Side-chain replacements in a minibinder against a HicB-like antitoxin

The target is a bacterial HicB-like antitoxin of toxin-antitoxin system domain-containing protein.

Target sequence: MKRIIQFHISKGDKYYTAEGVDLPVVTQGKTLDELAVNIQEAVDLHLEGENPADFDIAPNPSVLMNFELPQIHA

Starting binder sequence: SKVIKRKDYEKLIEGLEKYLEEKGDIEDPPKFGNELTKRYGKLKIDAGFAIFRSFGKYLRDVNNGKSFKEAFEDFRKELEKLVIN

Modelled complex:
């Protein structure tokens, strides 16, 4: 069972978008702080009334936000 | 591959079309995602991932300047391709 659930993060013009790797969940936020709150809400909503084990997820999982930064100039 | 039952697709699209008509492009995109999750996030895992992958593209399209209407029509077409006949 997974103890860390992953999200891929990307940023467009206005919003960060989080797309779940381990759960079929997608959400957005204007800042990374807001995105983290929205991720938690979306995960909680998705698992509401469910057993996390049915999704191969341990109790009380942590979230890993994978954000590949665009082009870096030295 | 085709992973969504016709009745589930019809319920999803009817509900989301009504939601978008009432809220338009002034609605917060996270709220739209929560509506989608409430309606269809508890389908079989493969259907859930297919729906939310398509929804991710919808959100990215809107985020990059596509209108809600155009993005939703593209999303609708993508979901329809997933329907089991």
């Amino acid at each position: 069972m997974k103890r860390i659930i992953q999200f891929h993060i990307s940023k467009g013009d206005k919003y960060y978008t989080a797309e779940g790797v381990d759960l079929p969940v997608v959400t957005q936020g204007k800042t990374l702080d807001e995105l983290a709150v929205n991720i938690q809400e979306a995960v909680d909503l998705h698992l509401e009334g469910e057993n996390p084990a049915d999704f191969d997820i341990a109790p009380n999982p942590s979230v890993l936000m994978n954000f590949e930064l665009p082009q870096i100039h030295a | 591959s085709k992973v969504i039952k016709r009745k589930d697709y019809e319920k999803l699209i009817e509900g989301l079309e009504k939601y978008l008509e009432e809220k338009g492009d002034i609605e917060d995109p996270p709220k739209f995602g929560n509506e989608l999750t409430k309606r269809y996030g508890k389908l079989k895992i493969d259907a859930g991932f297919a729906i939310f992958r398509s929804f991710g593209k919808y959100l990215r399209d809107v985020n990059n300047g596509k209108s809600f209407k155009e993005a939703f029509e593209d999303f609708r077409k993508e979901l329809e391709k997933l329907v089991i006949n």

All structures and binding effects here are computed predictions, not measurements.

The first variant puts leucine in place of binder Pro29, which rests against target Gln28, and lysine in place of Gly56, which grazes target Glu19 and Val26. The pair probably impairs binding, according to the prediction, and the starting binder remains the working design. No reliable binding arrangement emerges, so a loosened loop at 29 cannot be told apart from a poorly accommodated charge at 56.

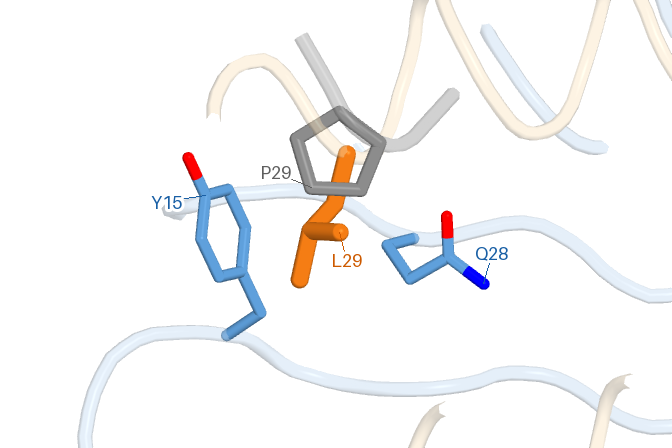
Leucine (orange) in place of binder Pro29 (gray), with target Tyr15 and Gln28 (blue). The close-ups each come from a single predicted structure, whose polar contacts are dashed; the text counts only contacts that most of the models share.

Serine in place of Thr37, phenylalanine in place of Lys38 and leucine in place of Phe52 come next. Thr37 and Lys38 both touch target Leu45, Thr37 also meets target His46, and Phe52 covers target Pro24, Val25 and Val26. The predicted verdict is an impaired binder, and the variant is dropped. Its placement is uncertain, perhaps because two packing sites change at once.

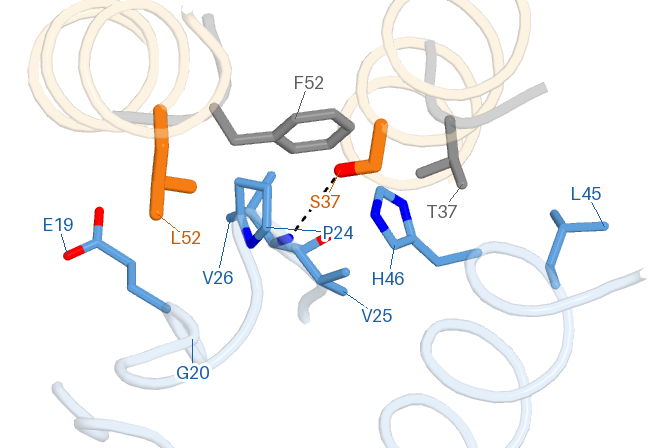
Leucine in place of Phe52 and serine in place of Thr37, with target Pro24, Val26, Leu45 and His46.

Another variant has tyrosine in place of Asn34, histidine in place of Lys42 and histidine in place of Phe49. The old residues respectively touch target Leu45, brush target Glu50 and lie along target Val21 to Pro24. So edited, the binder is expected to bind less strongly, and it is set aside. The new contacts are unresolved, although histidine may cover that largely nonpolar stretch less well than phenylalanine.

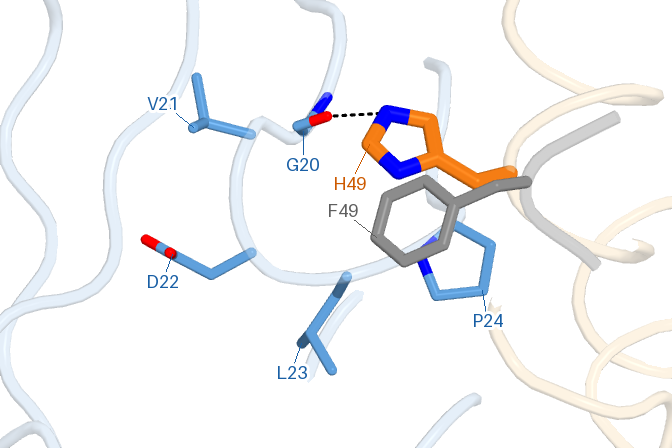
Histidine in place of Phe49, with target Val21, Asp22, Leu23 and Pro24.

Tryptophan in place of Thr37 is combined with asparagine in place of Lys42 and glutamate in place of Leu59. Thr37 sits against target Leu45 and His46, Lys42 skims target Glu50, and Leu59 both contacts target Gln28 and makes a backbone hydrogen bond to it. In the model this seems to hurt binding, and nothing is kept. The complex is poorly defined; crowding at 37 or a partly buried charge at 59 could be responsible.

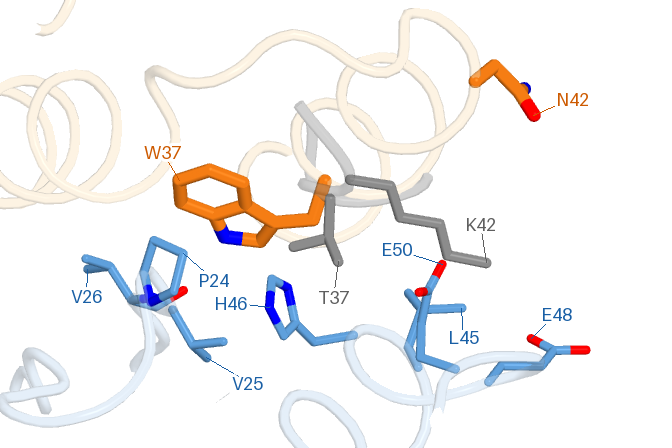
Tryptophan in place of Thr37 and asparagine in place of Lys42, overlaid on the earlier pose with target Leu45, His46 and Glu50.

Arginine in place of Lys42 and glutamine in place of Asn64 alter residues that only just reach the target, the former at Glu50 and the latter at Gly12 and Asp13. They probably make no difference to predicted binding, and the working design stands. Neither new side chain holds a steady contact, which suggests that these peripheral sites tolerate conservative changes.

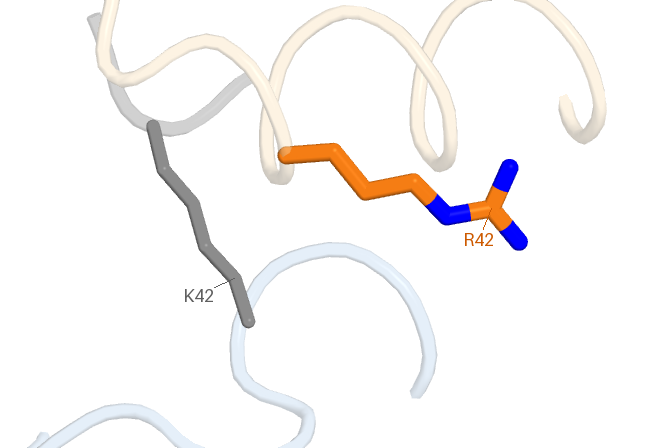
Arginine in place of Lys42, with the old binder overlaid on the new pose and no target residue close enough to draw.

The next variant has glutamine in place of Gly41, which lightly touches target His46, and leucine in place of binder Ile45, which leans on target Phe55. The computed verdict is an improved binder, and this becomes the working design. Gln41 hydrogen-bonds to the backbone of target Leu45 and His46, while binder Leu45 has no persistent contact. An amide reaching from the second helix to the target's main chain is a plausible source of the gain, although the two replacements are not separated.

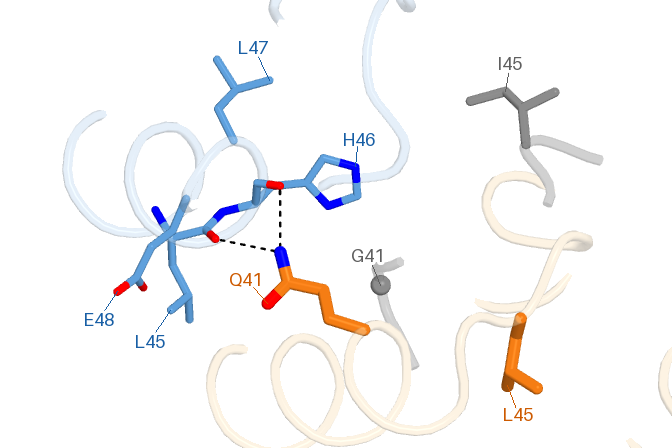
Glutamine in place of Gly41 and leucine in place of Ile45, with the old binder overlaid on the new pose beside target Leu45 to Glu48.

Alanine in place of Pro29, serine in place of Gln41 and arginine in place of Phe52 follow. Pro29 now touches target Tyr15 and Gln28, Gln41 makes the backbone bonds just described, and Phe52 covers target Pro24 to Val26. With these replacements the binder is predicted to bind less strongly, so they are discarded. No dependable pose results, but serine may be too short to reach the backbone, and arginine brings charge to a nonpolar patch.

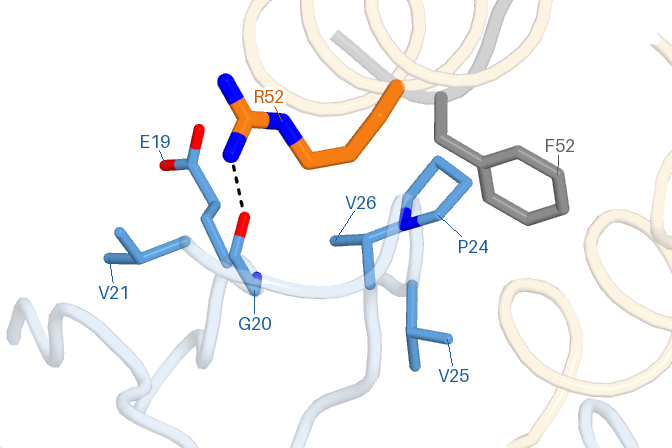
Arginine in place of Phe52, with target Glu19, Pro24, Val25 and Val26.

Arginine in place of Asn34 is paired with tyrosine in place of Phe52, changing the residues that meet target Leu45 and target Pro24 to Val26, respectively. This seems to hurt modelled binding severely, and neither is retained. With the binder's position unsettled, the contacts cannot show whether the long, charged arginine or the added ring hydroxyl is the difficulty.

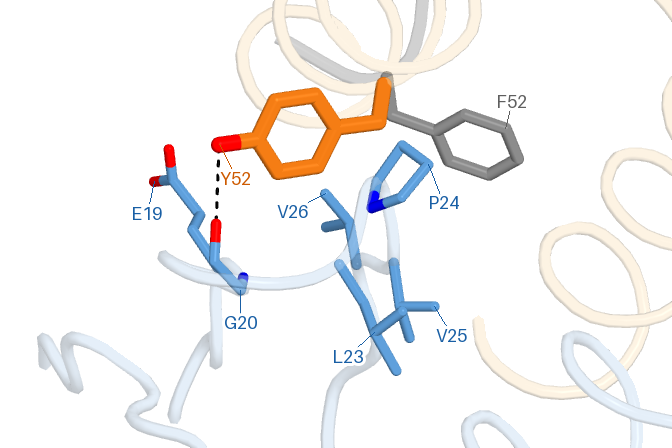
Tyrosine in place of Phe52, with target Pro24, Val25 and Val26.

A further variant carries lysine in place of Glu14, which has no steady target contact, and phenylalanine in place of Gly56, which scarcely reaches target Glu19 and Val26. The pair probably improves binding, by the prediction, and both enter the working design. Phe56 lies against target Thr17 and Val26, while Lys14 stays out of contact. Binder Gln41 gains packing with target Gly49 and Glu50, and binder Asn63 bonds to target Gln28, although the losses include the salt bridge from binder Arg60 to target Glu19. The ring likely fills space that glycine leaves empty over the target's strands.

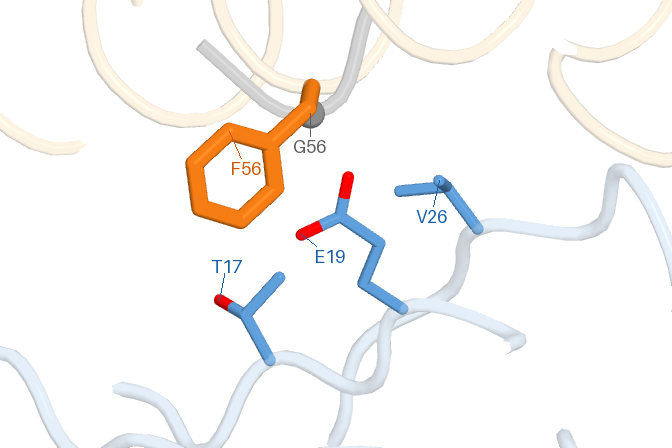
Phenylalanine in place of Gly56, with target Thr17, Glu19 and Val26.

Aspartate in place of Asn34 comes with methionine in place of Leu59. Asn34 adjoins target Leu45, and Leu59 rests on target Thr27 and Gln28. The predicted verdict is a greatly impaired binder, and the working design is unchanged. No trustworthy contacts can be assigned. Aspartate may be unwelcome near an acidic target helix, or flexible methionine may pack less snugly than leucine.

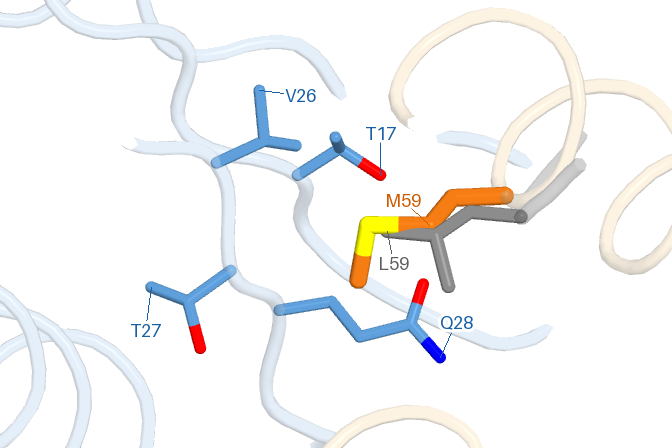
Methionine in place of Leu59, with target Thr17, Val26, Thr27 and Gln28.

Arginine in place of Tyr40 and glycine in place of Gln41 change neighbors in the second helix. Tyr40 contacts target His46 and Glu50 and hydrogen-bonds to the latter, while Gln41 bonds to the backbone of target His46 and touches target Gly49 and Glu50. Edited this way, the binder is expected to bind far less strongly, and the variant is dropped. It finds no clear pose, plausibly because two adjacent anchors are removed together.

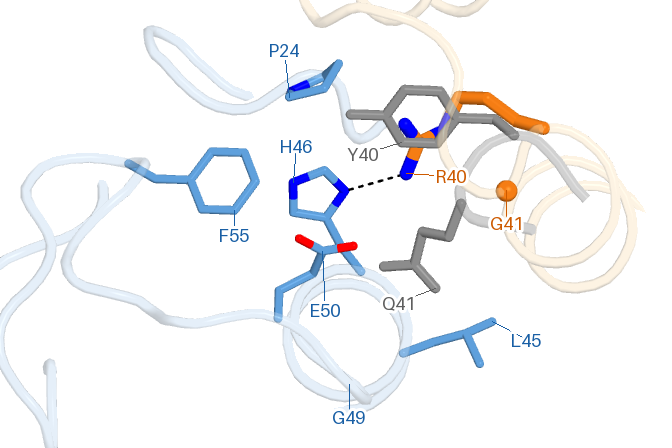
Arginine in place of Tyr40 and glycine in place of Gln41, with target His46, Gly49 and Glu50.

Arginine in place of Tyr40 is then combined with glutamine in place of both Gly48 and Phe52. Tyr40 engages target His46 and Glu50, Gly48 grazes target Pro24, and Phe52 spans target Pro24 to Val26. The set seems to help computed binding, and all three join the working design. The pose shifts, with Arg40 hydrogen-bonding to the backbone of target Pro24 and both glutamines packing against that proline.

In the binder's loop, Pro30 loses its packing on target Gln28 and Asn38. Instead, Asp28 bonds to target Tyr15, and Lys31 bonds to target Asn38 and forms a salt bridge with target Glu41. The gain may reflect this whole rearrangement, and no single replacement can be credited.

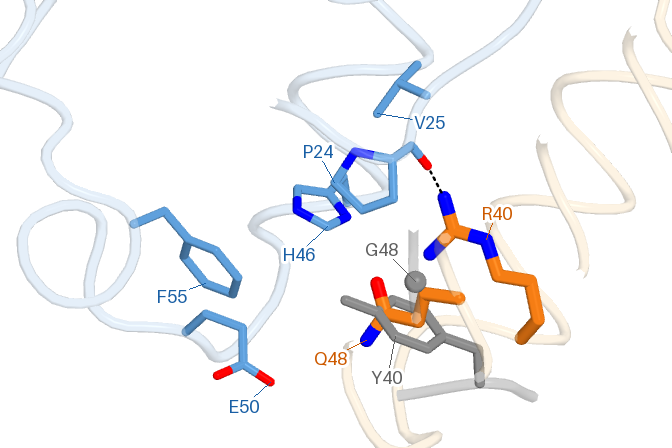
Arginine in place of Tyr40 and glutamine in place of Gly48, with target Pro24, His46 and Glu50.

Isoleucine in place of binder Leu45 and serine in place of Gln52 alter two residues that now touch target Pro24. The prediction is that they probably impair binding greatly, and neither is kept. Both new residues still reach the proline, and Ile45 adds target Phe55. However, binder Asp28 and Lys31 lose their polar links as binder Pro29 and Pro30 settle back onto the target. That exchange may cost more than the added packing returns.

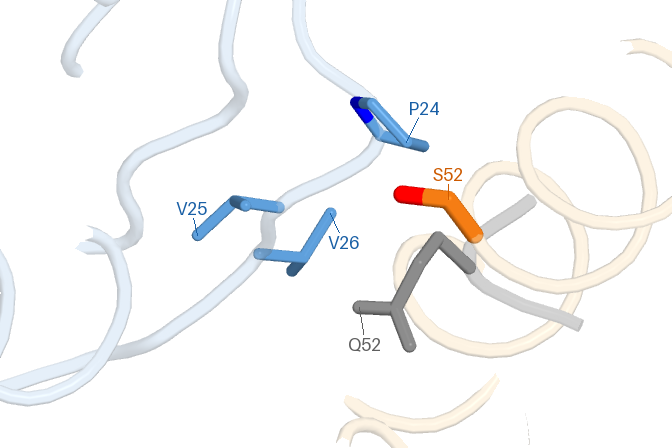
Serine in place of Gln52, with target Pro24, Val25 and Val26.

Serine in place of Gln52, beside target Pro24, is also paired with aspartate in place of Gly65, which has no steady contact. The modelled verdict is a much poorer binder, so the working design stands. Asp65 forms a salt bridge with target Lys14 and Ser52 still touches the proline, but the same polar loop links disappear. Serine is common to both variants and may be too short to support the shifted pose, though it is never tested alone.

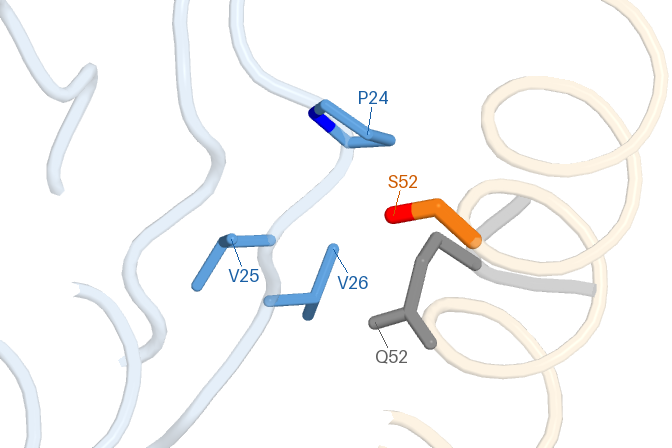
Serine in place of Gln52, beside target Pro24 to Val26.

Aspartate in place of the noncontacting Gly65 next accompanies glycine in place of Phe56, whose ring covers target Thr17, Glu19 and Val26. With this pair the binder is predicted to bind far less strongly, and both are discarded. Gly56 only brushes target Val26, and the polar loop links are again lost. Asp65 pairs with target Lys14 but lies near the like charge of target Asp13. Lost ring packing and repulsion could both contribute.

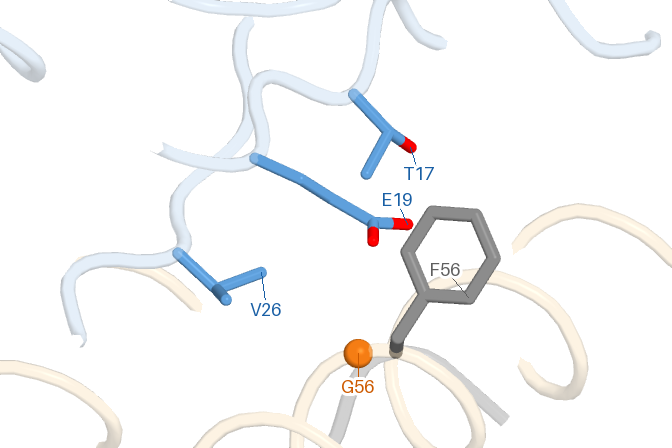
Glycine in place of Phe56, with target Thr17, Glu19 and Val26.

Glutamine in place of Pro30 is tried with isoleucine in place of binder Leu45. Pro30 skims target Tyr15, Gln28, Glu34 and Asn38, while the leucine rests on target Pro24. This seems to hurt predicted binding, and the variant is not kept. Gln30 bonds to target Thr27 and touches target Asn38, and Ile45 meets target Asp54 and Phe55. These and other new contacts apparently fail to offset the polar links lost once more by binder Asp28 and Lys31.

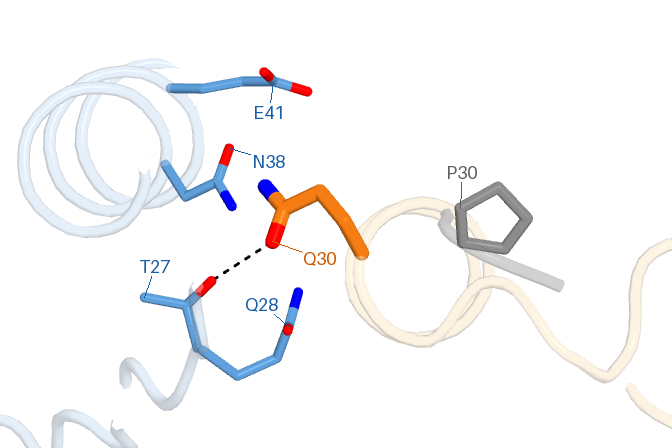
Glutamine in place of Pro30, with the old binder overlaid on the new pose beside target Thr27, Gln28, Asn38 and Glu41.

The best design overall carries Lys14, Arg40, Gln41, Leu45, Gln48, Gln52 and Phe56. It ranks far above the start in predicted binding, and its interface is modelled with confidence.

Final binder sequence: SKVIKRKDYEKLIKGLEKYLEEKGDIEDPPKFGNELTKRRQKLKLDAQFAIQRSFFKYLRDVNNGKSFKEAFEDFRKELEKLVIN

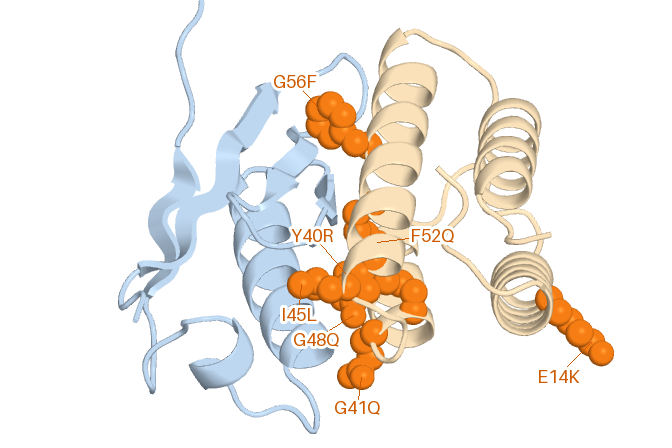
The whole final complex, with the target pale blue, the binder pale orange and side chains that differ from the start as orange spheres.

The predictions favor a binder that lays nonpolar side chains on the target's strands and the loop between them. Binder Phe49 meets target Asp22 to Pro24, binder Phe55 and Phe56 cover target Val26, and binder Leu59 rests on target Thr17 and Gln28. Around target Pro24, they favor the combination of binder Leu45, glutamines at 48 and 52, and an arginine at 40 that reaches the backbone. Binder Asn34, Thr37 and Lys38 surround target Leu45, with a long amide at 41 bonding to the nearby main chain. Polar anchors complete the interface: binder Asp28 to target Tyr15, binder Lys31 to target Asn38 and Glu41, and binder Asn63 to the backbone of target Lys14 and Tyr15.

The predictions disfavor variants with glycine or serine at binder position 41, serine at 52, glycine or lysine at 56, or a charged residue at 34, as well as those that gain contacts at the expense of the polar loop links. Because every variant combines replacements, these preferences for individual positions remain inferences.